Interface mutations in a nanobody designed against a CdiI immunity protein

The starting design was a nanobody (VHH) modelled against a mostly helical surface of a CdiI immunity protein domain-containing protein from Erwiniaceae. All structures and changes in binding were computed, not measured.

Target sequence: MKKYESMRLFFKIFFGQDAEVWGETYQEIIDAYVVFQDGVDEQLIVEVDDFLACYPDNSSAKPALEKFCGGMSYLRPSPVEFLIWLSAYLKQKREAQ

Starting binder sequence: QVQLQESGGGLVQPGGSLRLSCAASGFTVRDYIMSWVRQAPGEGREWVSVIKPGGGPIYYVDSVKGRFTIARDNVKNTLYLLMDSLKSDDTAVYYCAKFTSKRKKEKKMYWGQGTQVTVSS

Folding the sequences together gives this model.
């Protein structure tokens, strides 16, 4: 089992070169993920939170995202800020289920 | 009304091939994100492949890369999953799914009824 496998698959499907097919904003893309997965995968939240604990600065997070998830170093406003937002938004969507 | 009808499943020997079809009505397959999802007994759903509107695939699960191909026929308005070199681990019910385009604000998934694929000697 690869570490951060749920994160890797999530980014590969929804945040690859064709991310715009899912939506025009990050929020729309995540809303598409929730519909596509029929809910929020709890493992994804666990992995994002663990990643943030292990790589709390953009200087460490960028190489780790490249290693585990491929090509995500350009997330806005920054990878760490995006992941903090993502964790919170996924938890909000989970609770709204 | 959106309808998706899968067919082409069956019993096949390991190493065999199958072509699954998903006949669509009520929408044009070319215009939407389409996918194949499979579910084996006692397991959760697994996304097998995803194809983008007007283009090629954006995703294959690692276990099927090089063996499965997602494709569509715009004339027949049909989505396909071409499966080669089948293994026992590929045994599952396979579902076709339609997702709304990015131009729709409301996101929805539409599902077919599934077709059984059984890989057994």

Residues were numbered sequentially along each chain, not by an antibody scheme. Binder I33 in CDR1 and K52, P53, I58 and Y59 in CDR2 together covered target L9, K12, I13, D18, V21 and W22. In CDR3, F99, K107 and M109 gathered around target V35, while framework W47 lay against target F36 and Q37. Each variant was made from, and compared with, the best design up to that point, called the reference.

The first variant changed S to I at position 35 in CDR1 and Y to S at position 59 in CDR2; predicted binding dropped. Isoleucine made fuller contact with target F36, but serine kept only target K12 of the tyrosine's partners, releasing L9 and I13. Losing that hydrophobic cover may have outweighed the gain.

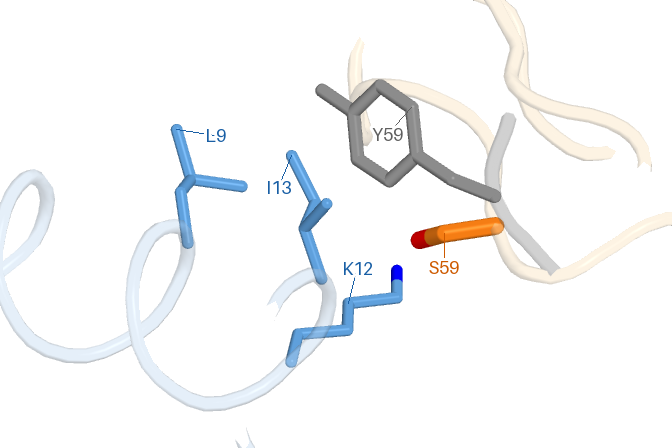
Y to S at position 59 beside target L9, K12 and I13, with the old side chain gray, the new one orange and target residues blue. Each close-up shows one of several predicted models, with close polar atoms joined by dashes; the text counts only contacts that most of the models share.

K to M at position 107 and K to R at position 108, both in CDR3, gave the variant a predicted advantage over the reference and were retained. Methionine kept lysine's contacts with target A32 and V35 and added D31, plausibly suiting this partly nonpolar patch because it is flexible and uncharged. Binder residue 108 only grazed target V35 in either form.

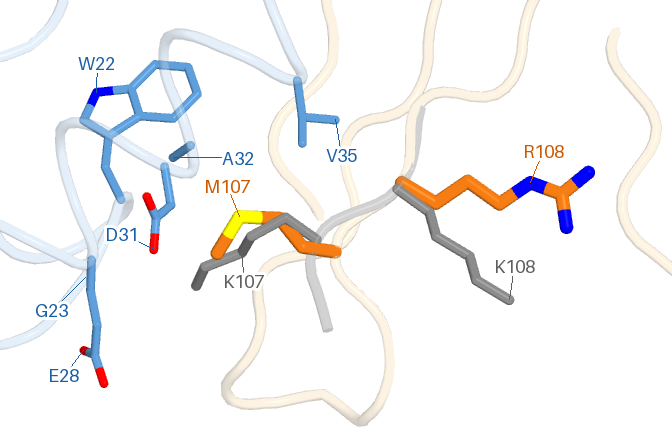
K to M at position 107 and K to R at position 108, with target D31, A32 and V35.

Once D to S at position 31 and K to L at position 52 were in the sequence, predicted affinity was higher, and both were carried forward. Leucine exchanged a salt bridge to target D18 for packing across D18, V21 and W22, suggesting that nonpolar contact was worth more here. Binder residue 31, in CDR1, had no stable contact before or after, though its contribution was not separated.

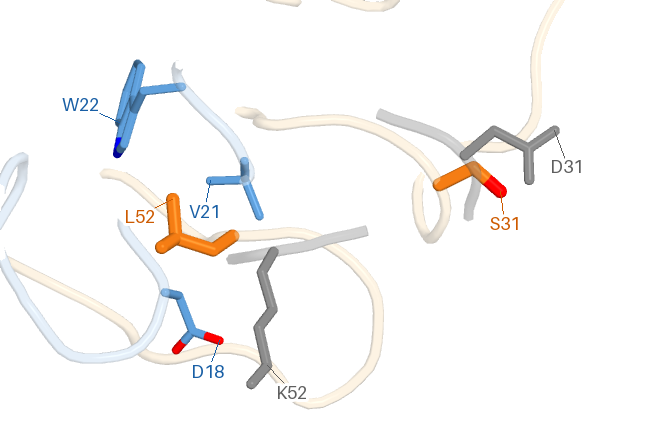
K to L at position 52 and D to S at position 31, with target D18, V21 and W22.

The next variant carried S to G at position 35 and R to S at position 108; modelled binding fell. Glycine, having no side chain, lost the contact that binder S35 now made with target F36, while residue 108 remained at the fringe of target V35. Binder F99 also left target W22 and A32, suggesting a wider loosening.

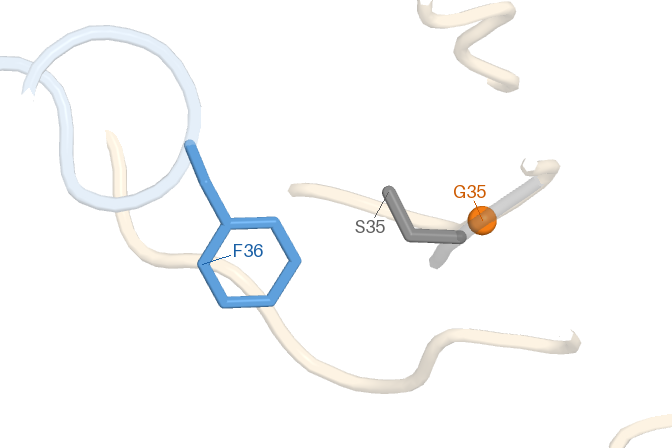
S to G at position 35, with target F36.

V to E at position 50 and L to V at position 52, both in CDR2, left the reference far ahead in predicted binding. The old side chains had covered target F36 and the D18, V21 and W22 patch, respectively. The variant adopted a different pose, with glutamate forming a salt bridge to target R76 and touching P77, and valine lying against target Y26 and R76. A charge beside the ring of target F36 may have disfavored the original arrangement.

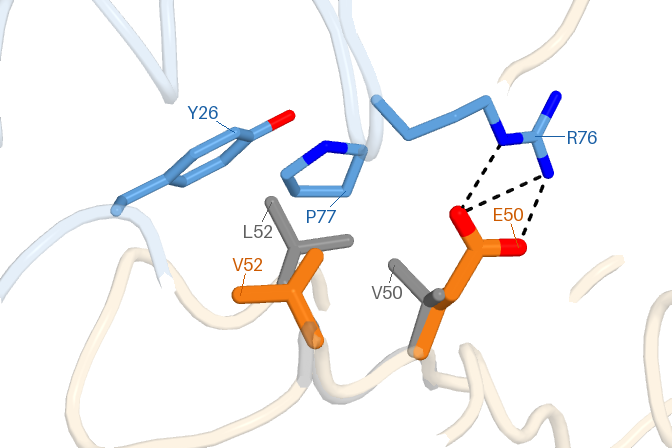
L to V at position 52 and V to E at position 50, with the old binder laid onto the new pose beside target Y26, R76 and P77.

With R to W at position 108 as the only mutation, expected affinity was lower. The large ring made no more contact with target V35 than arginine had. The cost may have been indirect: binder S35 lost target F36 and binder F99 lost target W22 and A32, although binder M107 gained W22.

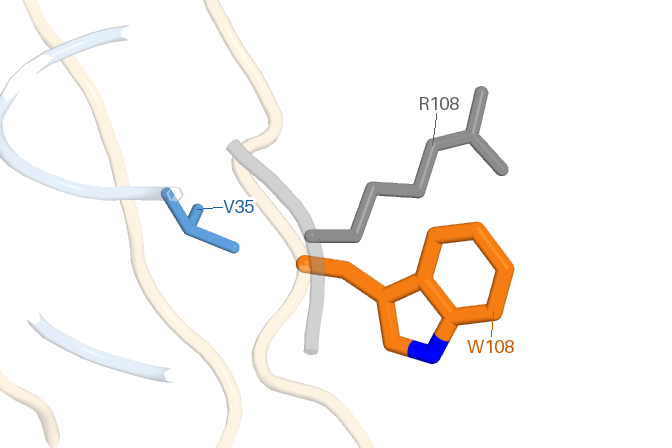
R to W at position 108, with target V35.

Another variant combined L to K at position 52 with F to Y at position 99; computed binding dropped sharply. Lysine restored the salt bridge to target D18 but gave up V21 and W22. Tyrosine kept phenylalanine's contacts with target W22, A32 and V35 but lost F36. Both mutations brought polar groups to a largely nonpolar surface, which may explain the loss.

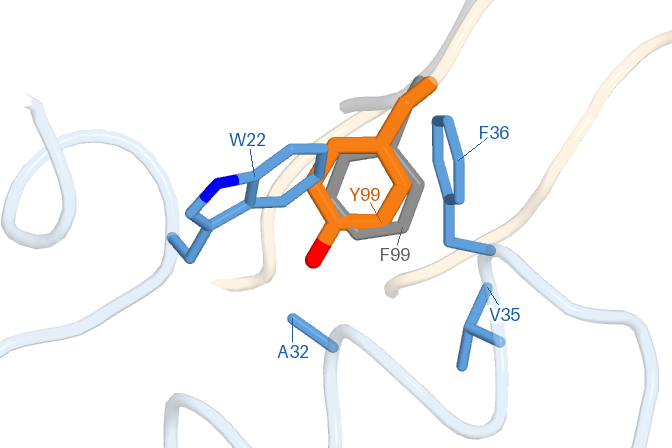
F to Y at position 99, with target W22, A32, V35 and F36.

When Y to Q at position 59 and M to F at position 109 were compared with the reference, the prediction strongly favored the reference. Glutamine touched target L9, K12 and I13 but lacked the hydrogen bond that tyrosine now made to the K12 backbone. Phenylalanine met the same target residues as methionine, V35 and F36, while binder L52 lost target W22. Either the missing tyrosine or the stiffer ring at position 109 could have been responsible.

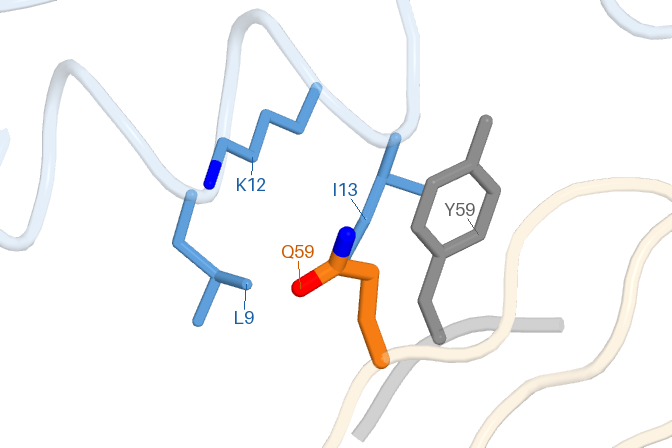
Y to Q at position 59, with target L9, K12 and I13.

After L to F at position 52 and M to N at position 109 were introduced, modelled affinity was lower. Phenylalanine kept target D18 and W22 and reached I13, but released V21. Asparagine gained a hydrogen bond to the backbone of target V35 while losing methionine's contact with F36. The new interactions apparently did not repay the nonpolar packing they replaced.

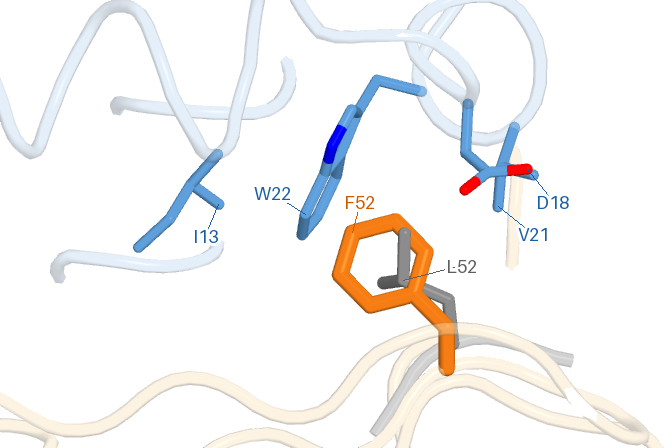
L to F at position 52, with target I13, D18, V21 and W22.

L to K at position 52 was then paired with M to Q at position 107; predicted binding declined. Lysine again traded target V21 and W22 for the D18 salt bridge. Glutamine held target A32 and V35 but not E28 and D31, which methionine reached in the reference. Reduced packing at both sites offered a plausible explanation.

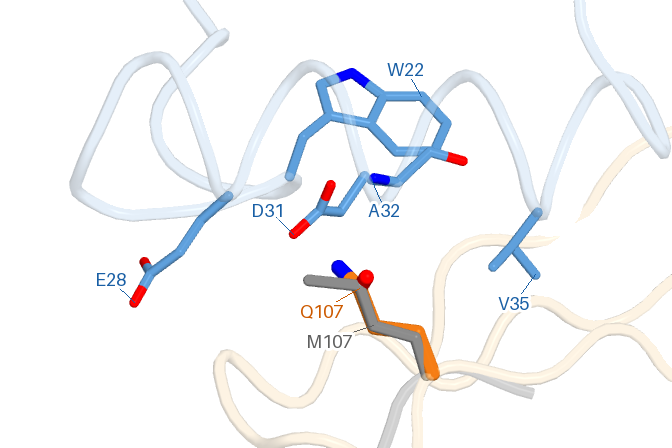
M to Q at position 107, with target E28, D31, A32 and V35.

V to F at position 50 with Y to V at position 59 put the variant far behind the reference in computed binding. The old residues had contacted target F36 and target K12 and I13, respectively, but the variant could not be placed reliably, so its contacts were unknown. A ring at position 50 may have crowded the interface, and valine lacks tyrosine's reach and hydroxyl group.

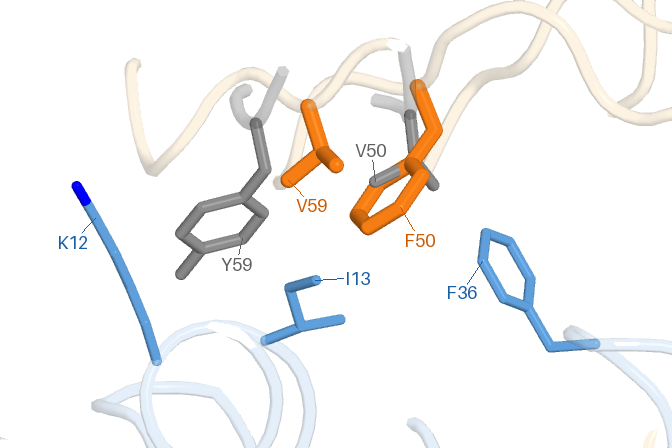
Y to V at position 59 and V to F at position 50, with target K12, I13 and F36.

Once L to D at position 52 was made on its own, predicted affinity was much lower. No dependable pose emerged. In the reference arrangement, aspartate would have put a negative charge beside target D18 and removed leucine's cover from V21 and W22, so repulsion and lost packing were both likely causes.

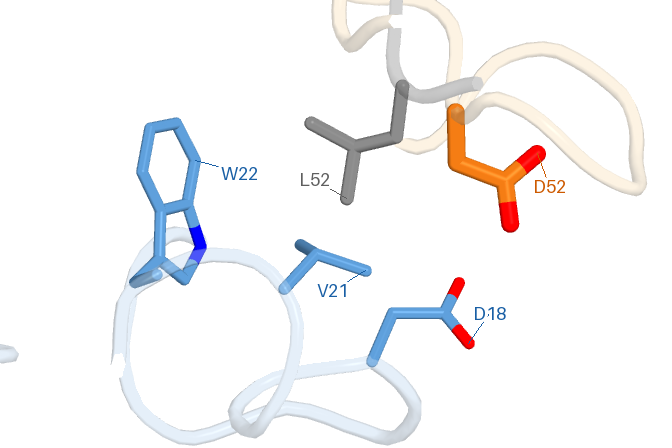
L to D at position 52, with target D18, V21 and W22.

A further variant changed V to Y at position 50 and L to V at position 52; modelled binding fell steeply. Its position on the target was uncertain. Tyrosine may have been too large for the space valine occupied against target F36, while the shorter residue at position 52 may have failed to span target D18, V21 and W22.

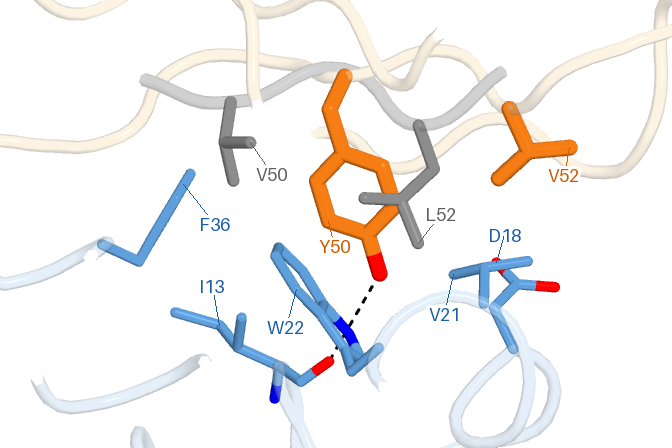
V to Y at position 50 and L to V at position 52, with target D18, V21, W22 and F36.

For S to D at position 35 and V to S at position 50, the predicted advantage lay heavily with the reference. Both original residues had rested against target F36, and the variant yielded no trustworthy pose. Surrounding that aromatic ring with a carboxylate and a hydroxyl probably made it costly to bury, since both groups would have to shed water.

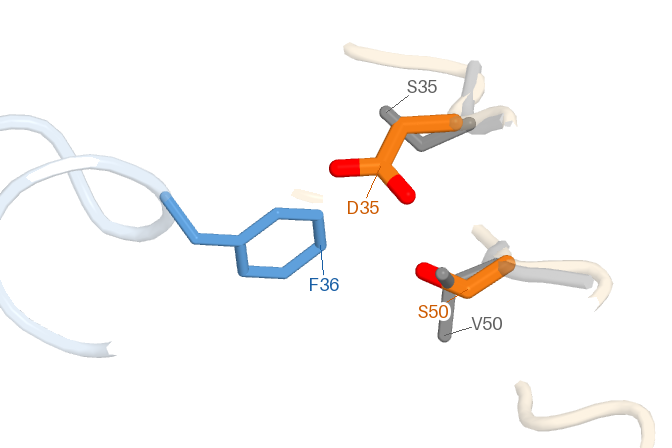
V to S at position 50 and S to D at position 35, with the variant laid onto the earlier design's pose beside target F36.

With I to T at position 33 and Y to H at position 59 in place, expected affinity was far lower. Threonine kept isoleucine's contact with target W22 but lost V21. Histidine still lay against target K12 and I13, without the backbone hydrogen bond. Binder S35 and M109 also lost target F36, so the smaller, more polar replacements may have weakened the fit beyond their own sites.

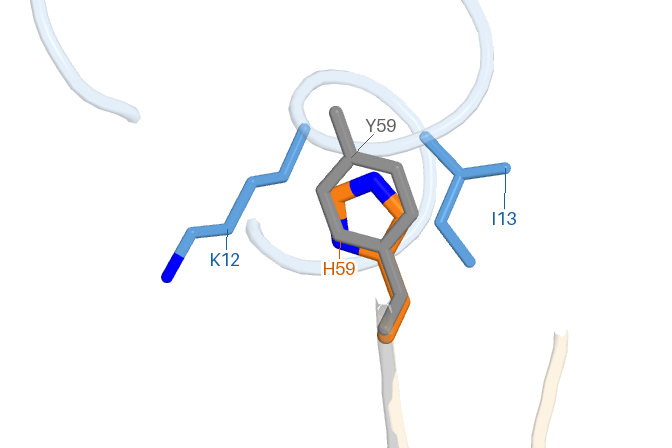
Y to H at position 59, with target K12 and I13.

I to F at position 33 was tested with F to Y at position 99; computed binding dropped greatly. In the reference, both binder residues touched target W22, with I33 also covering target V21 and F99 covering target A32, V35 and F36. The variant's pose was too uncertain to assign contacts. Extra bulk and a new hydroxyl around the same tryptophan may have been hard to accommodate.

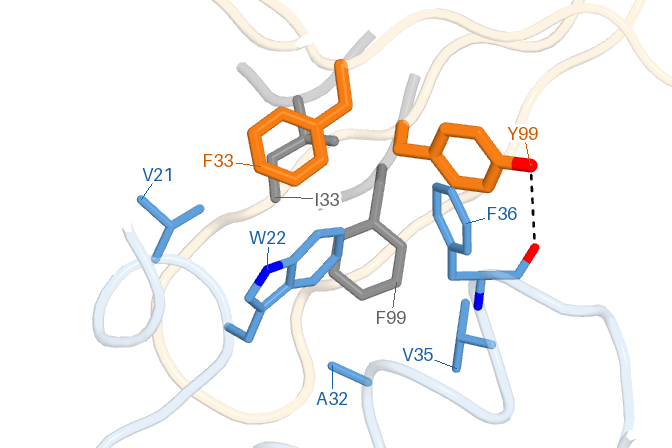
F to Y at position 99 and I to F at position 33, with target V21, W22, A32, V35 and F36.

S to R at position 101 in CDR3, set against the reference, gave the predicted advantage to the variant, which became the new reference. Serine had only brushed target V21, whereas the longer arginine lay against target G23. Its positive charge may also have suited the nearby acidic target residues E20, E24 and E28, although no salt bridge was seen.

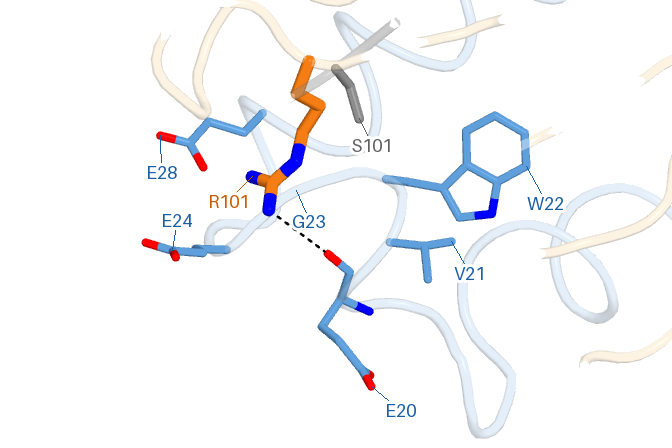
S to R at position 101, with target E20, V21, G23, E24 and E28.

Once S to Y at position 35 and R to V at position 101 were introduced, predicted affinity was much lower. Tyrosine pressed against target F36, which serine only grazed in this reference, and valine contacted target W22 in place of G23. Binder L52 lost target V21, and framework R45 lost its packing against target D38. Crowding at position 35, removal of the arginine, or both may have accounted for the result.

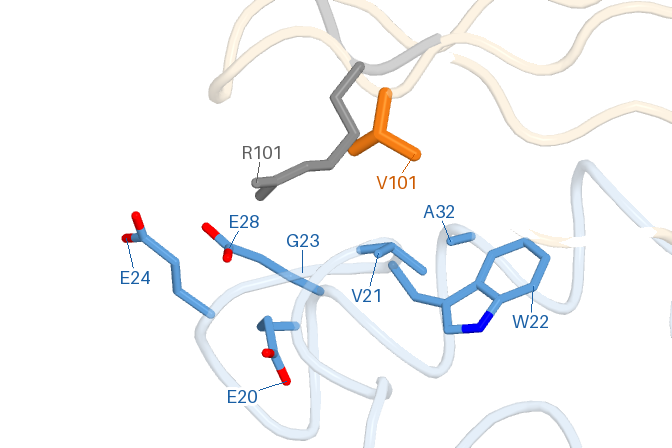
R to V at position 101, with target E20, W22, G23, E24 and E28.

I to L at position 33 was combined with M to L at position 107; modelled binding decreased. Leucine at position 33 kept target W22 but exchanged V21 for F36, while leucine at position 107 matched methionine's contacts with target W22, A32 and V35. Binder L52 lost target W22 and binder F99 lost target V35, suggesting that even conservative changes of shape disturbed neighboring side chains.

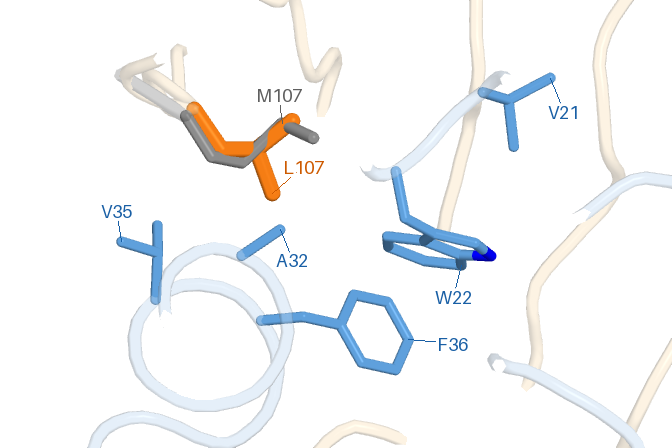
M to L at position 107, with target W22, A32 and V35.

The best design overall carried D to S at position 31, K to L at position 52, S to R at position 101, K to M at position 107 and K to R at position 108. Its predicted binding was far better than that of the starting design, and its interface was modelled with confidence.

Final binder sequence: QVQLQESGGGLVQPGGSLRLSCAASGFTVRSYIMSWVRQAPGEGREWVSVILPGGGPIYYVDSVKGRFTIARDNVKNTLYLLMDSLKSDDTAVYYCAKFTRKRKKEMRMYWGQGTQVTVSS

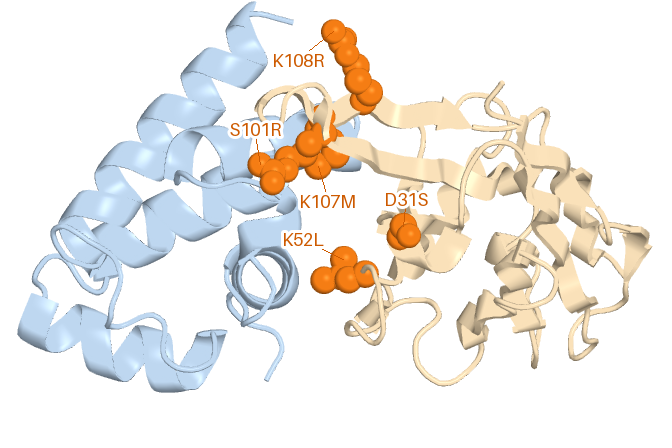
The whole final complex, with the target pale blue, the binder pale orange and the side chains that differ from the start as orange spheres.

Taken together, the predictions favored closely fitted nonpolar cover over target V21, W22, A32, V35 and F36, supplied by binder I33, V50, L52, F99 and M107. Leucine was preferred at position 52 even at the expense of a salt bridge, and flexible methionine suited position 107. At one edge, the favored designs kept binder Y59, which combined packing against target K12 and I13 with a backbone hydrogen bond. At another, they favored a long, positively charged arginine at position 101 beside target G23. The framework also contributed, with W47 covering target L9, I13 and F36 and R45 forming a salt bridge to target D38.

The predictions argued against aspartate at position 52 and tryptophan at position 108, each tested alone. Other cautions came from paired mutations and were less certain for any one site. Designs fared worse with polar, charged or aromatic residues at position 50, with tyrosine at position 99, and with every replacement tried for binder I33, S35, Y59 or M109. Added hydrophobic bulk was therefore not enough: the models favored side chains of matching size and shape in the center, with charge kept toward the rim.